Mutating an antibody Fv against a Trichoderma ABM domain-containing protein

The target, an ABM domain-containing protein from Trichoderma (residues unprefixed): MSTSEAIHQCVFIYPKPDKLDQVRQIFKQLADAAQADEPGSLVWAVHERDISAGEPMIVVWEIYENAAARLAHRQNPVHVKLVRVLTEDGLFARPVEIMPLNHLAGSLGPGLKKV

The starting Fv (heavy chain H: and light chain L:, each numbered sequentially): VH: EVQLQESGPSLVKPSQTLSLTCSVTGDSVTSDAWSWIRKFPGNKLEYMGYIAKDGSAYYHPSLKSRISITRDTSKNQYYLQLNSVTTEDTATYYCARYLGDYWGQGTSVTVSS VL: DIVLTQSPATLSVTPGDSVSLSCRASQSVDSYLHWYQQKSHESPRLLIKYATQLVSGIPSRFSGSGSGTDFTLSINSVETEDFGMYFCQQSLFTRSTFGGGTKLEIK

Here is the predicted structure of the unmutated complex.
Amino acid sequence: MSTSEAIHQCVFIYPKPDKLDQVRQIFKQLADAAQADEPGSLVWAVHERDISAGEPMIVVWEIYENAAARLAHRQNPVHVKLVRVLTEDGLFARPVEIMPLNHLAGSLGPGLKKV
Amino acid sequence: EVQLQESGPSLVKPSQTLSLTCSVTGDSVTSDAWSWIRKFPGNKLEYMGYIAKDGSAYYHPSLKSRISITRDTSKNQYYLQLNSVTTEDTATYYCARYLGDYWGQGTSVTVSS
Amino acid sequence: DIVLTQSPATLSVTPGDSVSLSCRASQSVDSYLHWYQQKSHESPRLLIKYATQLVSGIPSRFSGSGSGTDFTLSINSVETEDFGMYFCQQSLFTRSTFGGGTKLEIK
Repeated sequence: MSTSEAIHQCVFIYPKPDKLDQVRQIFKQLADAAQADEPGSLVWAVHERDISAGEPMIVVWEIYENAAARLAHRQNPVHVKLVRVLTEDGLFARPVEIMPLNHLAGSLGPGLKKV
Repeated sequence: EVQLQESGPSLVKPSQTLSLTCSVTGDSVTSDAWSWIRKFPGNKLEYMGYIAKDGSAYYHPSLKSRISITRDTSKNQYYLQLNSVTTEDTATYYCARYLGDYWGQGTSVTVSS
Repeated sequence: DIVLTQSPATLSVTPGDSVSLSCRASQSVDSYLHWYQQKSHESPRLLIKYATQLVSGIPSRFSGSGSGTDFTLSINSVETEDFGMYFCQQSLFTRSTFGGGTKLEIK
């Protein structure tokens, strides 16, 4: 992939504790849709904070091959529907944070595509 | 058909609390999310915040210390409370469904001594 | 917060002209960008949702384009009823904001 065109970001989500399972399921569905429908979503990996560390938090590590690929992700009907549910249903304890990133170094291991 | 109607005082003194009501018909306040928006003199709109389906509210950061949005499901109404008002809070206040497809007529509020 | 900058602030036209109104976001809002019209003494009216989707009942002379940070509302052959204020709104997640508006007025 070309590092000069690729878009890197992390998105931080803070579910309400009593809504955590619902938010987990939504992000699993988003990840499945990215894998199924979005060849330009090169990395769309969902991680969650260790439950012993305090406030629930989900982080999505996202790499898009270029701006068109990120747009295609954001226009995916599954994405549009689930983002609306996330905002309208009151699932967050505090606002979502989107952190744009620049690639500094590193590479993916040979087995990562099966995560 | 969904209809929204704002009600409340048209004149509030500085340092007092502005309280507005939005009465909703044709939809339930618990089945959608509902917004408050205001328009300042000079035609500038500000999104103040909304109440989500579960009753939790989300606010514009500049208002967070002074604003409260609540609802009463038995009356099918939701409310705006804005504390410690100044003349800069003079505006037309609108209630609206979150999606922006239905709006009240707006209510003009002047903050003046 | 995401700032939406609308330009021009005022656009003076003759009925029958075709026009484009610009909305630029300080960071990507993807397609979570909506357009409203507000005429004097009326409530805002949703015209375009999600950047490009014409709302039912809105005349087909209105269209929206763009994604990410640069968005355009186009009006083909402006009619006398179209004069008024136009606002863009982003609704990405929980911190929605409006642009400063464009006044469309008769020349």

Every structure and outcome here comes from computer prediction, and none is measured in an experiment.

In which direction do H:Asp54→Glu and L:Tyr50→Leu together push predicted binding? Downward, so the starting design remains the running best. H:Asp54, in CDR-H2, forms salt bridges with Lys16 and Lys19 and rests against Gly90, while L:Tyr50, in CDR-L2, only grazes Arg84. The variant cannot be placed reliably on the target. Glutamate keeps the charge, but its extra length may misalign the salt bridges; the loss of the light-chain ring could also matter.

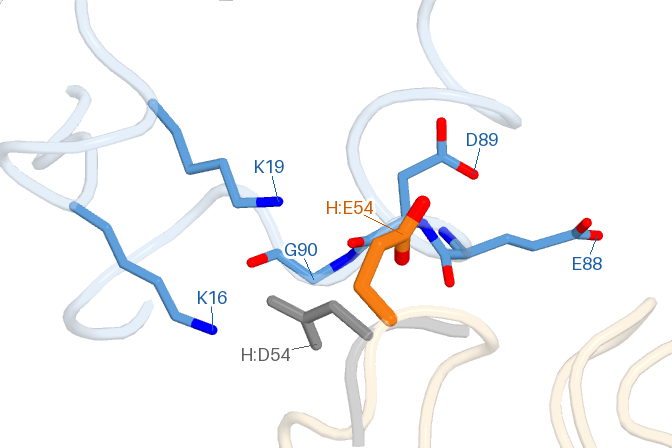
H:Asp54→Glu laid onto the earlier pose, with the old side chain gray, the new one orange, and target residues including Lys16, Lys19 and Gly90 blue. The close-ups each come from a single predicted structure, whose polar contacts are dashed; the text goes by what most predictions agree on, which may be fewer bonds.

How do H:Ser56→Tyr and L:Tyr32→Asn alter the modelled interaction? It is diminished, and both are dropped. H:Ser56, in CDR-H2, hydrogen-bonds to Lys16, and L:Tyr32, in CDR-L1, lies against the helical residues His79 and Val83. No dependable pose emerges afterward. Crowding near Lys16 and loss of aromatic cover on the helix are both plausible causes.

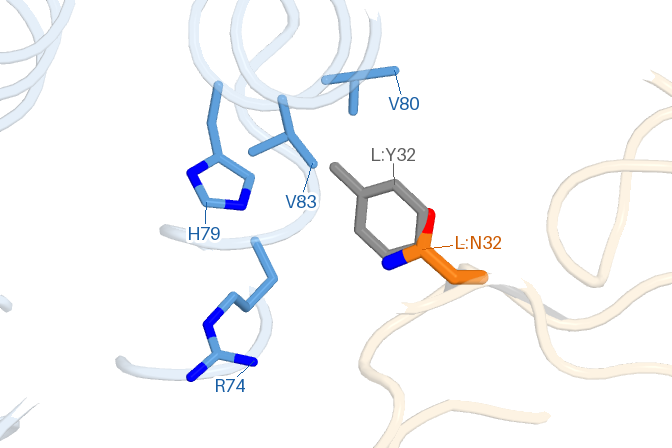
L:Tyr32→Asn laid onto the earlier pose, beside Arg74, His79, Val80 and Val83.

Would L:Thr94→Gln be a gain or a loss for predicted binding? A loss, so threonine stays. This CDR-L3 residue lightly brushes Thr87, Phe92 and Pro95, and with glutamine the binder's placement becomes uncertain. Such faint starting contacts do not explain the decline.

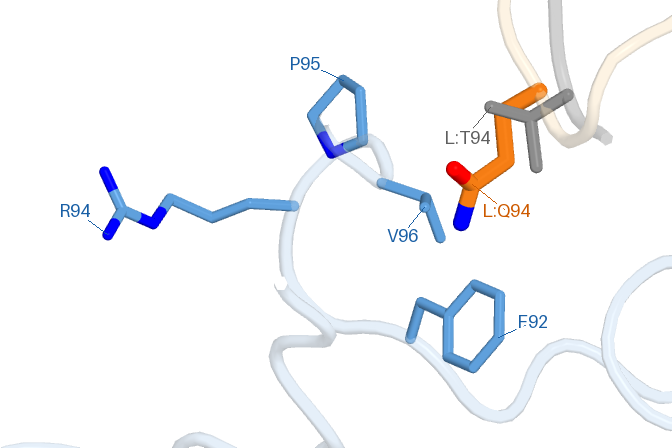
L:Thr94→Gln with the target's Phe92, Arg94, Pro95 and Val96.

Which way do H:Ala52→Ser and H:Ser56→Asn move predicted binding? Downward, and neither is kept. H:Ala52, in CDR-H2, sits just within reach of the stretch from Thr87 to Gly90, and H:Ser56 bonds to Lys16. The variant has no trustworthy pose. Both mutations add a little bulk, which may suit this loop poorly, but the round cannot separate their effects.

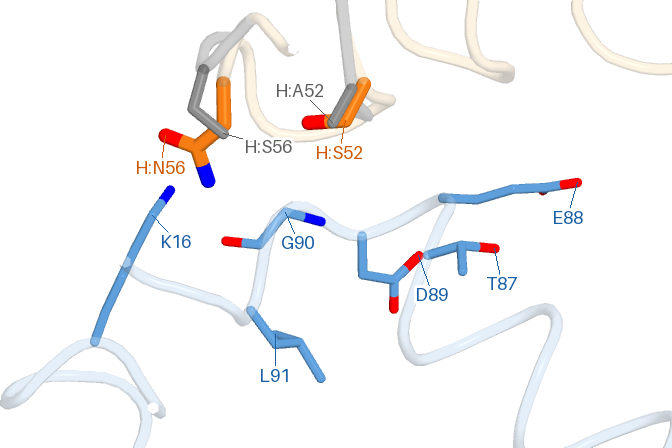
H:Ala52→Ser and H:Ser56→Asn laid onto the earlier pose, near Lys16 and Thr87 through Leu91.

What does L:Ser31→Ile do to the modelled interaction? It leaves it essentially unaltered, and the running best stands. The CDR-L1 serine skims Arg74 and Gln75. Isoleucine also reaches Leu71 and Val80, but every touch remains light, so it probably buries too little nonpolar surface to help.

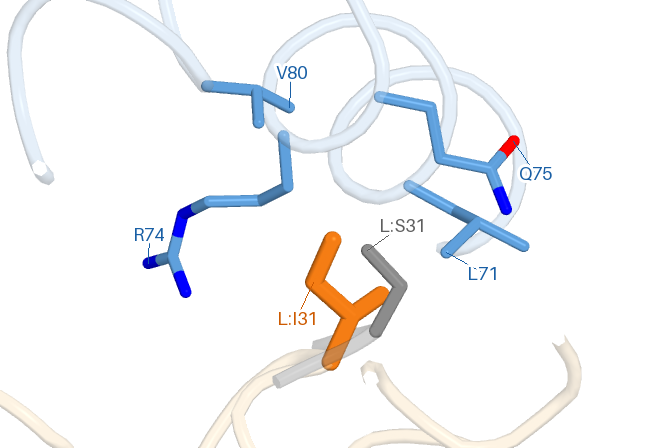
L:Ser31→Ile with Leu71, Arg74, Gln75 and Val80.

Are L:Val29→Gly and L:Leu33→Ile a gain or a loss for predicted binding? A large gain, and the pair is carried into a new running best. Neither CDR-L1 position has a steady target contact beforehand; afterward, L:Gly29 just brushes Arg70 and L:Ile33 still has none. Elsewhere, H:Tyr50 gains packing against Thr87, and H:Lys53 loses its salt bridge to Glu88. These contacts do not account for so large a change. The loop may settle differently, helped by glycine's flexibility or isoleucine's shape, but neither mutation can take the credit alone.

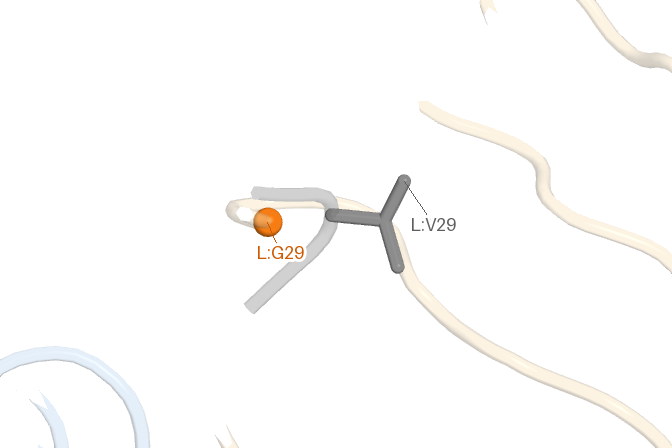
L:Val29→Gly, with the old binder laid onto the new pose and no target residue close enough to draw.

In which direction does L:Gly29→Pro push predicted binding? Sharply downward, so glycine stays. The light touch on Arg70 disappears, and nearby L:Tyr32 loses its packing against Arg74 and His79 and its hydrogen bond to His79. A new bond from L:Ser31 to the Arg74 backbone does not compensate. Proline restricts the backbone and likely holds CDR-L1 in a shape that presents the tyrosine poorly.

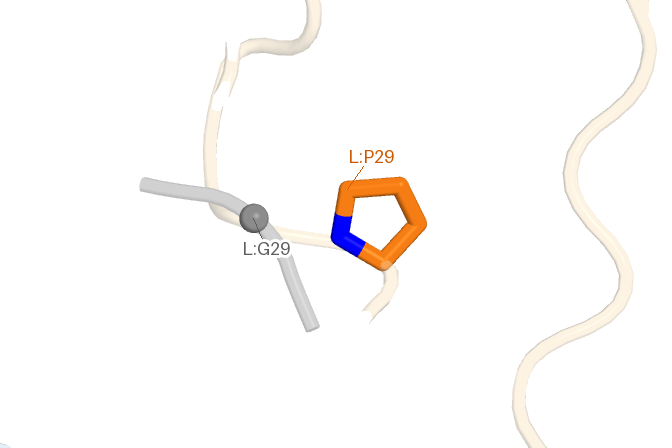
L:Gly29→Pro, with the old binder laid onto the new pose and no target residue near enough to show.

How do H:Tyr50→His and H:Asp54→Ser alter the modelled interaction? It is greatly diminished, and both are discarded. In CDR-H2, H:Tyr50 presses against Thr87 and hydrogen-bonds to its backbone, while H:Asp54 pairs with Lys16 and Lys19. The variant finds no convincing placement. Serine cannot form salt bridges and histidine has a shorter reach than tyrosine, so either could be responsible.

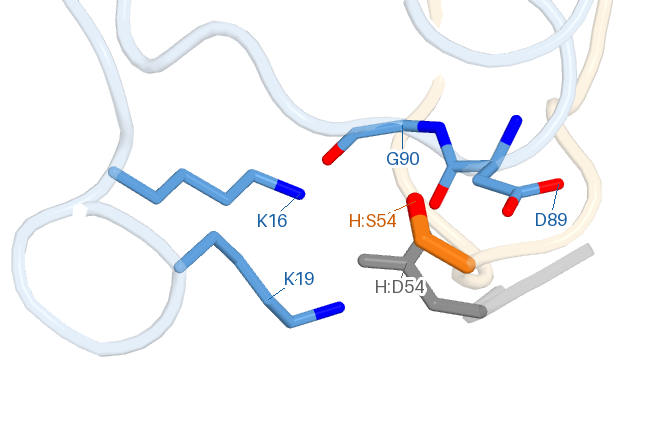
H:Asp54→Ser laid onto the earlier pose, near Lys16, Lys19, Asp89 and Gly90.

Would H:Ala52→Asn be a gain or a loss for predicted binding? A large loss, and alanine is retained. It makes only glancing contact with Thr87, Glu88, Asp89 and Gly90, yet with asparagine the pose becomes unreliable. Together with the earlier round involving serine, this suggests little tolerance here for a larger or more polar group.

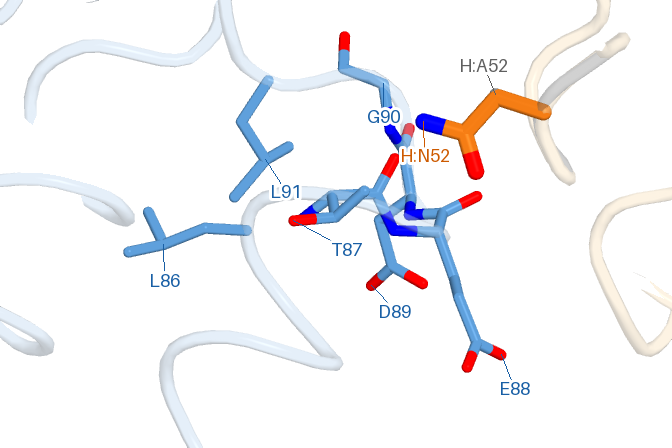
H:Ala52→Asn laid onto the earlier pose, beside Leu86 through Leu91.

Which way do H:Leu99→Asn and L:Thr94→Gln move predicted binding? Downward, leaving the running best unchanged. H:Leu99, in CDR-H3, lies against Arg84, which asparagine hardly reaches. L:Gln94 keeps threonine's packing against Phe92 and adds Pro95 and a hydrogen bond to the Val96 backbone. Losing the leucine may outweigh these additions, but glutamine also fares worse alone in the starting design, so its extra contacts need not be beneficial.

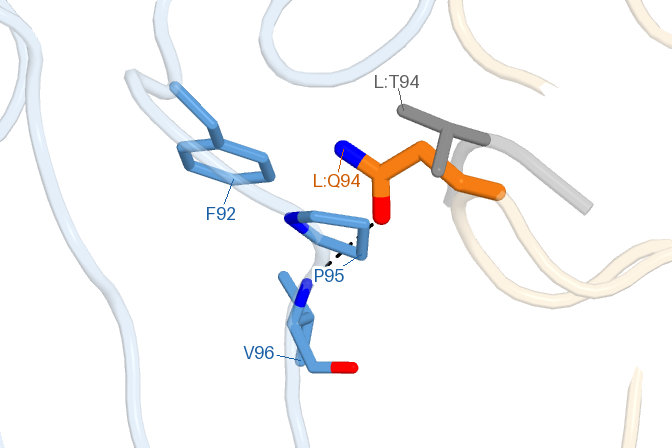
L:Thr94→Gln with Phe92, Pro95 and Val96.

What does H:Lys53→Tyr do to the modelled interaction? It weakens it severely and is not kept. This CDR-H2 lysine lies along Glu88 and Asp89, with a backbone-to-backbone hydrogen bond to the first and a salt bridge to the second. The tyrosine variant cannot be positioned with confidence. A bulky neutral ring is probably a poor substitute for a flexible positive side chain beside two acids.

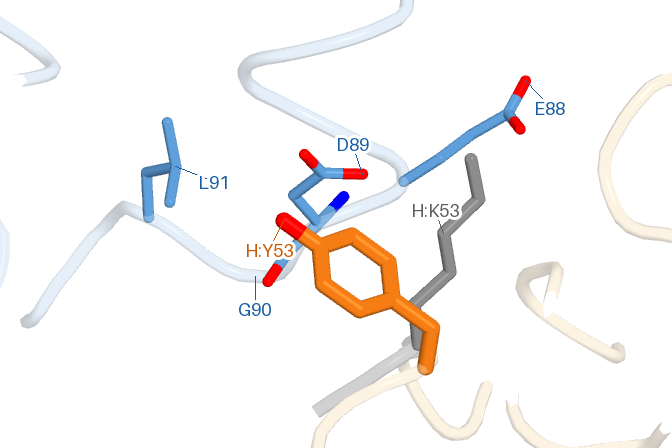
H:Lys53→Tyr laid onto the earlier pose, near Glu88, Asp89, Gly90 and Leu91.

Is H:Tyr58→Ser a gain or a loss for predicted binding? A large loss, so tyrosine stays. This CDR-H2 residue covers Gly90 and hydrogen-bonds to the backbones of Gly90 and Phe92; serine makes no lasting contact. Packing of H:Tyr50 against Thr87 and of L:Thr94 against Phe92 also goes, although the L:Gly29 backbone gains a bond to Arg74. Serine has a hydroxyl too, but apparently lacks the length to deliver it to the target loop.

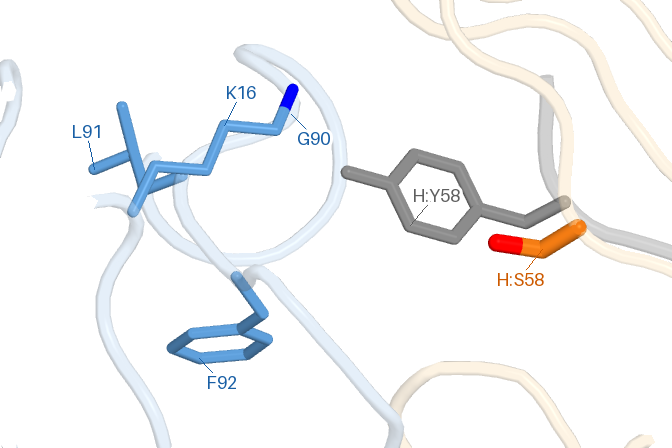
H:Tyr58→Ser with Lys16, Gly90, Leu91 and Phe92.

In which direction do H:Ser56→Ala and H:Tyr98→Thr push predicted binding? Steeply downward, and both are dropped. Alanine cannot keep serine's hydrogen bond and merely grazes Lys16. In CDR-H3, H:Tyr98 rests against Thr87 and Glu88, whereas threonine has no steady contact. Also lost are the H:Asp54 salt bridge to Lys19, the H:Tyr58 bond to Gly90 and the L:Thr94 packing against Phe92. The surrounding interface seems to loosen, though each mutation's share is unknown.

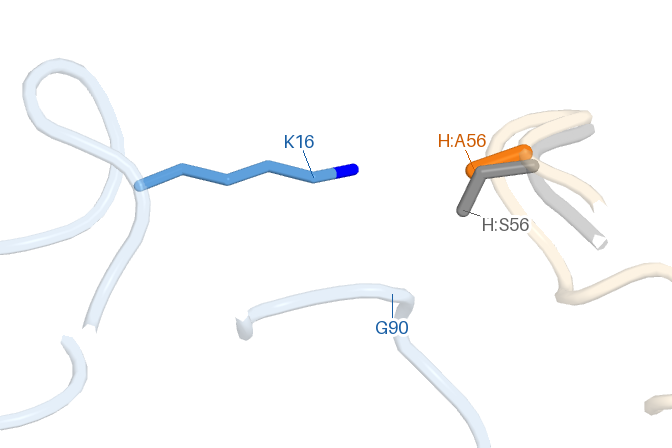
H:Ser56→Ala with Lys16 and Gly90.

How does H:Lys53→His alter the modelled interaction? It is greatly diminished, and lysine remains. In place of lysine's hold on Glu88 and Asp89, there is no reliable pose. Histidine is shorter and mostly uncharged at neutral pH, so, as with tyrosine, the likely problem is lost charge, a rigid ring, or both.

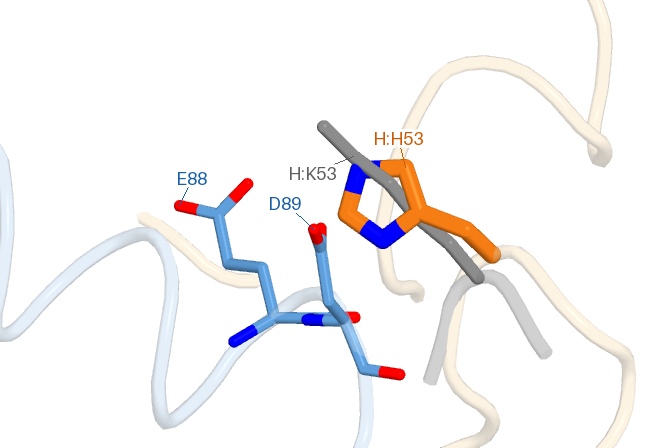
H:Lys53→His laid onto the earlier pose, beside Glu88 and Asp89.

Would L:Leu92→Tyr be a gain or a loss for predicted binding? Neither one, and it is not carried forward. The CDR-L3 leucine sits against Ile98. Tyrosine keeps that contact, adds Arg74 and His79, and hydrogen-bonds to His79. Elsewhere, the L:Gly29 backbone bonds to Arg74 and L:Phe93 meets Leu86. The contacts do not explain why this richer interface brings no clear benefit.

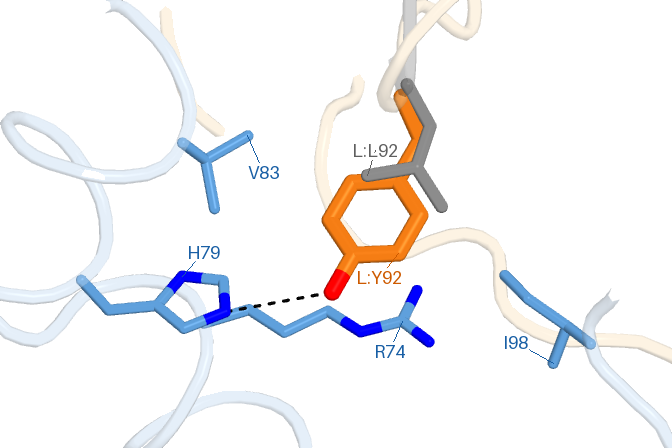
L:Leu92→Tyr with Arg74, His79, Val83 and Ile98.

Which way does H:Asp32→His move predicted binding? Upward, and the variant becomes the running best. The CDR-H1 aspartate holds a negative charge close to the similarly charged Glu88. Histidine touches Glu88 only lightly, but the neighbouring H:Ala33 backbone now hydrogen-bonds to it. L:Tyr32 also gains a bond to the Arg74 backbone while losing its packing against His79. Relief of charge repulsion is the likeliest reason for the improvement.

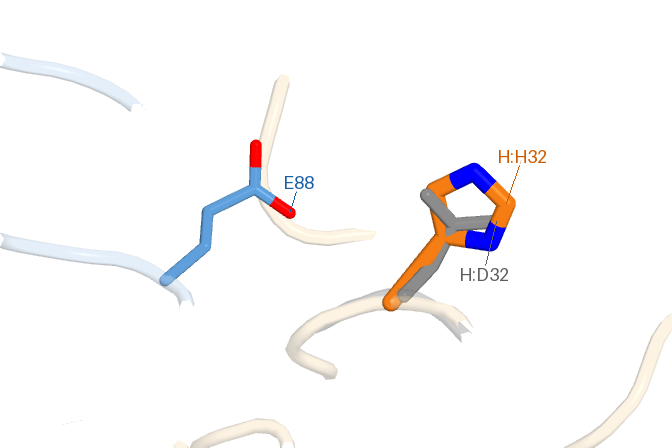
H:Asp32→His beside Glu88.

What do H:His32→Thr and H:Lys53→His do to the modelled interaction? They weaken it severely, and neither is kept. Beforehand, H:His32 skims Glu88, and H:Lys53 bonds to the Glu88 backbone and pairs with Asp89; afterward, the binder's position is uncertain. Because H:Lys53→His alone already causes a large predicted loss, it could explain this one, leaving the effect of threonine unresolved.

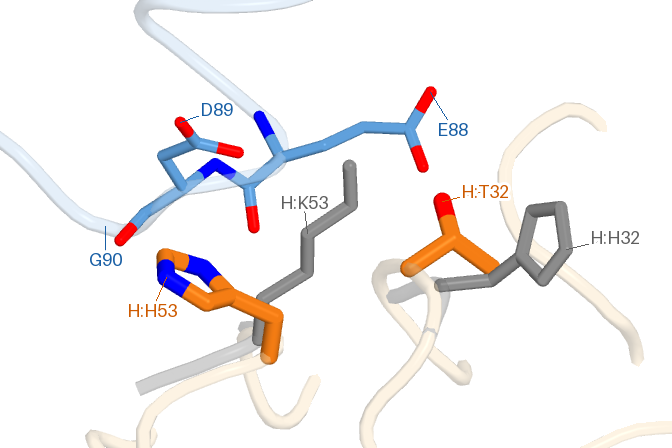
H:Lys53→His and H:His32→Thr laid onto the earlier pose, near Glu88, Asp89 and Gly90.

Are H:Tyr50→Phe and L:Leu92→Phe a gain or a loss for predicted binding? Neither, so the running best stands. H:Phe50 still lies against Thr87 but lacks the hydroxyl to bond to its backbone. L:Phe92 keeps leucine's contact with Ile98 and adds Val96, whose backbone gains a hydrogen bond from L:Arg95. The ring of H:Tyr50 may matter more than its hydroxyl, although light-chain gains could be masking a loss.

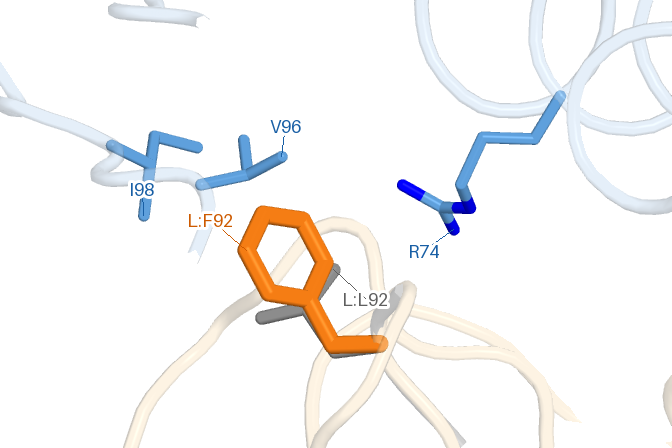
L:Leu92→Phe with Arg74, Val96 and Ile98.

The best design overall carries L:Val29→Gly, L:Leu33→Ile and H:Asp32→His. Its interface is modelled with confidence, and it is predicted to bind far better than the start.

Its sequence: VH: EVQLQESGPSLVKPSQTLSLTCSVTGDSVTSHAWSWIRKFPGNKLEYMGYIAKDGSAYYHPSLKSRISITRDTSKNQYYLQLNSVTTEDTATYYCARYLGDYWGQGTSVTVSS VL: DIVLTQSPATLSVTPGDSVSLSCRASQSGDSYIHWYQQKSHESPRLLIKYATQLVSGIPSRFSGSGSGTDFTLSINSVETEDFGMYFCQQSLFTRSTFGGGTKLEIK

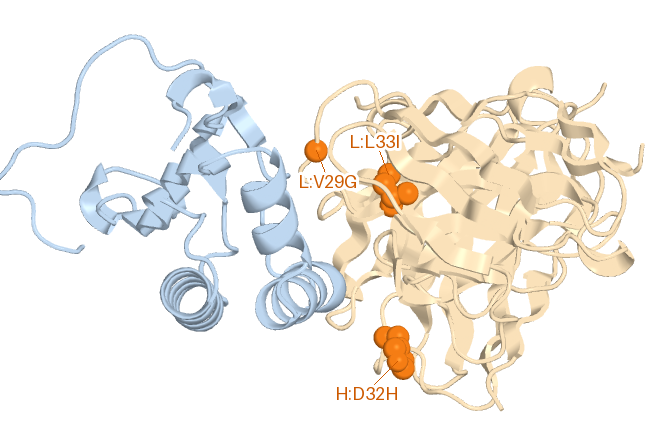
The whole final complex, with the target pale blue, the binder pale orange, and side chains that differ from the start as orange spheres.

Against this target, the predictions favor a heavy chain that closely complements the stretch from Thr87 to Phe92 and the nearby lysines. That means positive H:Lys53 beside Glu88 and Asp89, short acidic H:Asp54 for Lys16 and Lys19, small H:Ala52, and the long aromatic reach of H:Tyr58 to the loop backbone. Histidine is preferred to an acid at H:32. Rings at H:50 and H:98, small polar H:Ser56 and nonpolar H:Leu99 also appear useful, though they are tested only in paired mutations.

On the light chain, the predictions favor L:Gly29 together with L:Ile33, and aromatic L:Tyr32 against the helical surface from Arg74 to Val83. L:Thr94 is best left in place, and L:Phe93, never mutated, covers Val83, Phe92 and Val96. Larger side chains at L:31 and L:92 appear tolerated but bring no clear predicted gain. The things to avoid are a negative charge beside Glu88, a ring in place of H:Lys53, added bulk or polarity at H:52, proline at L:29, and small replacements for the interface tyrosines.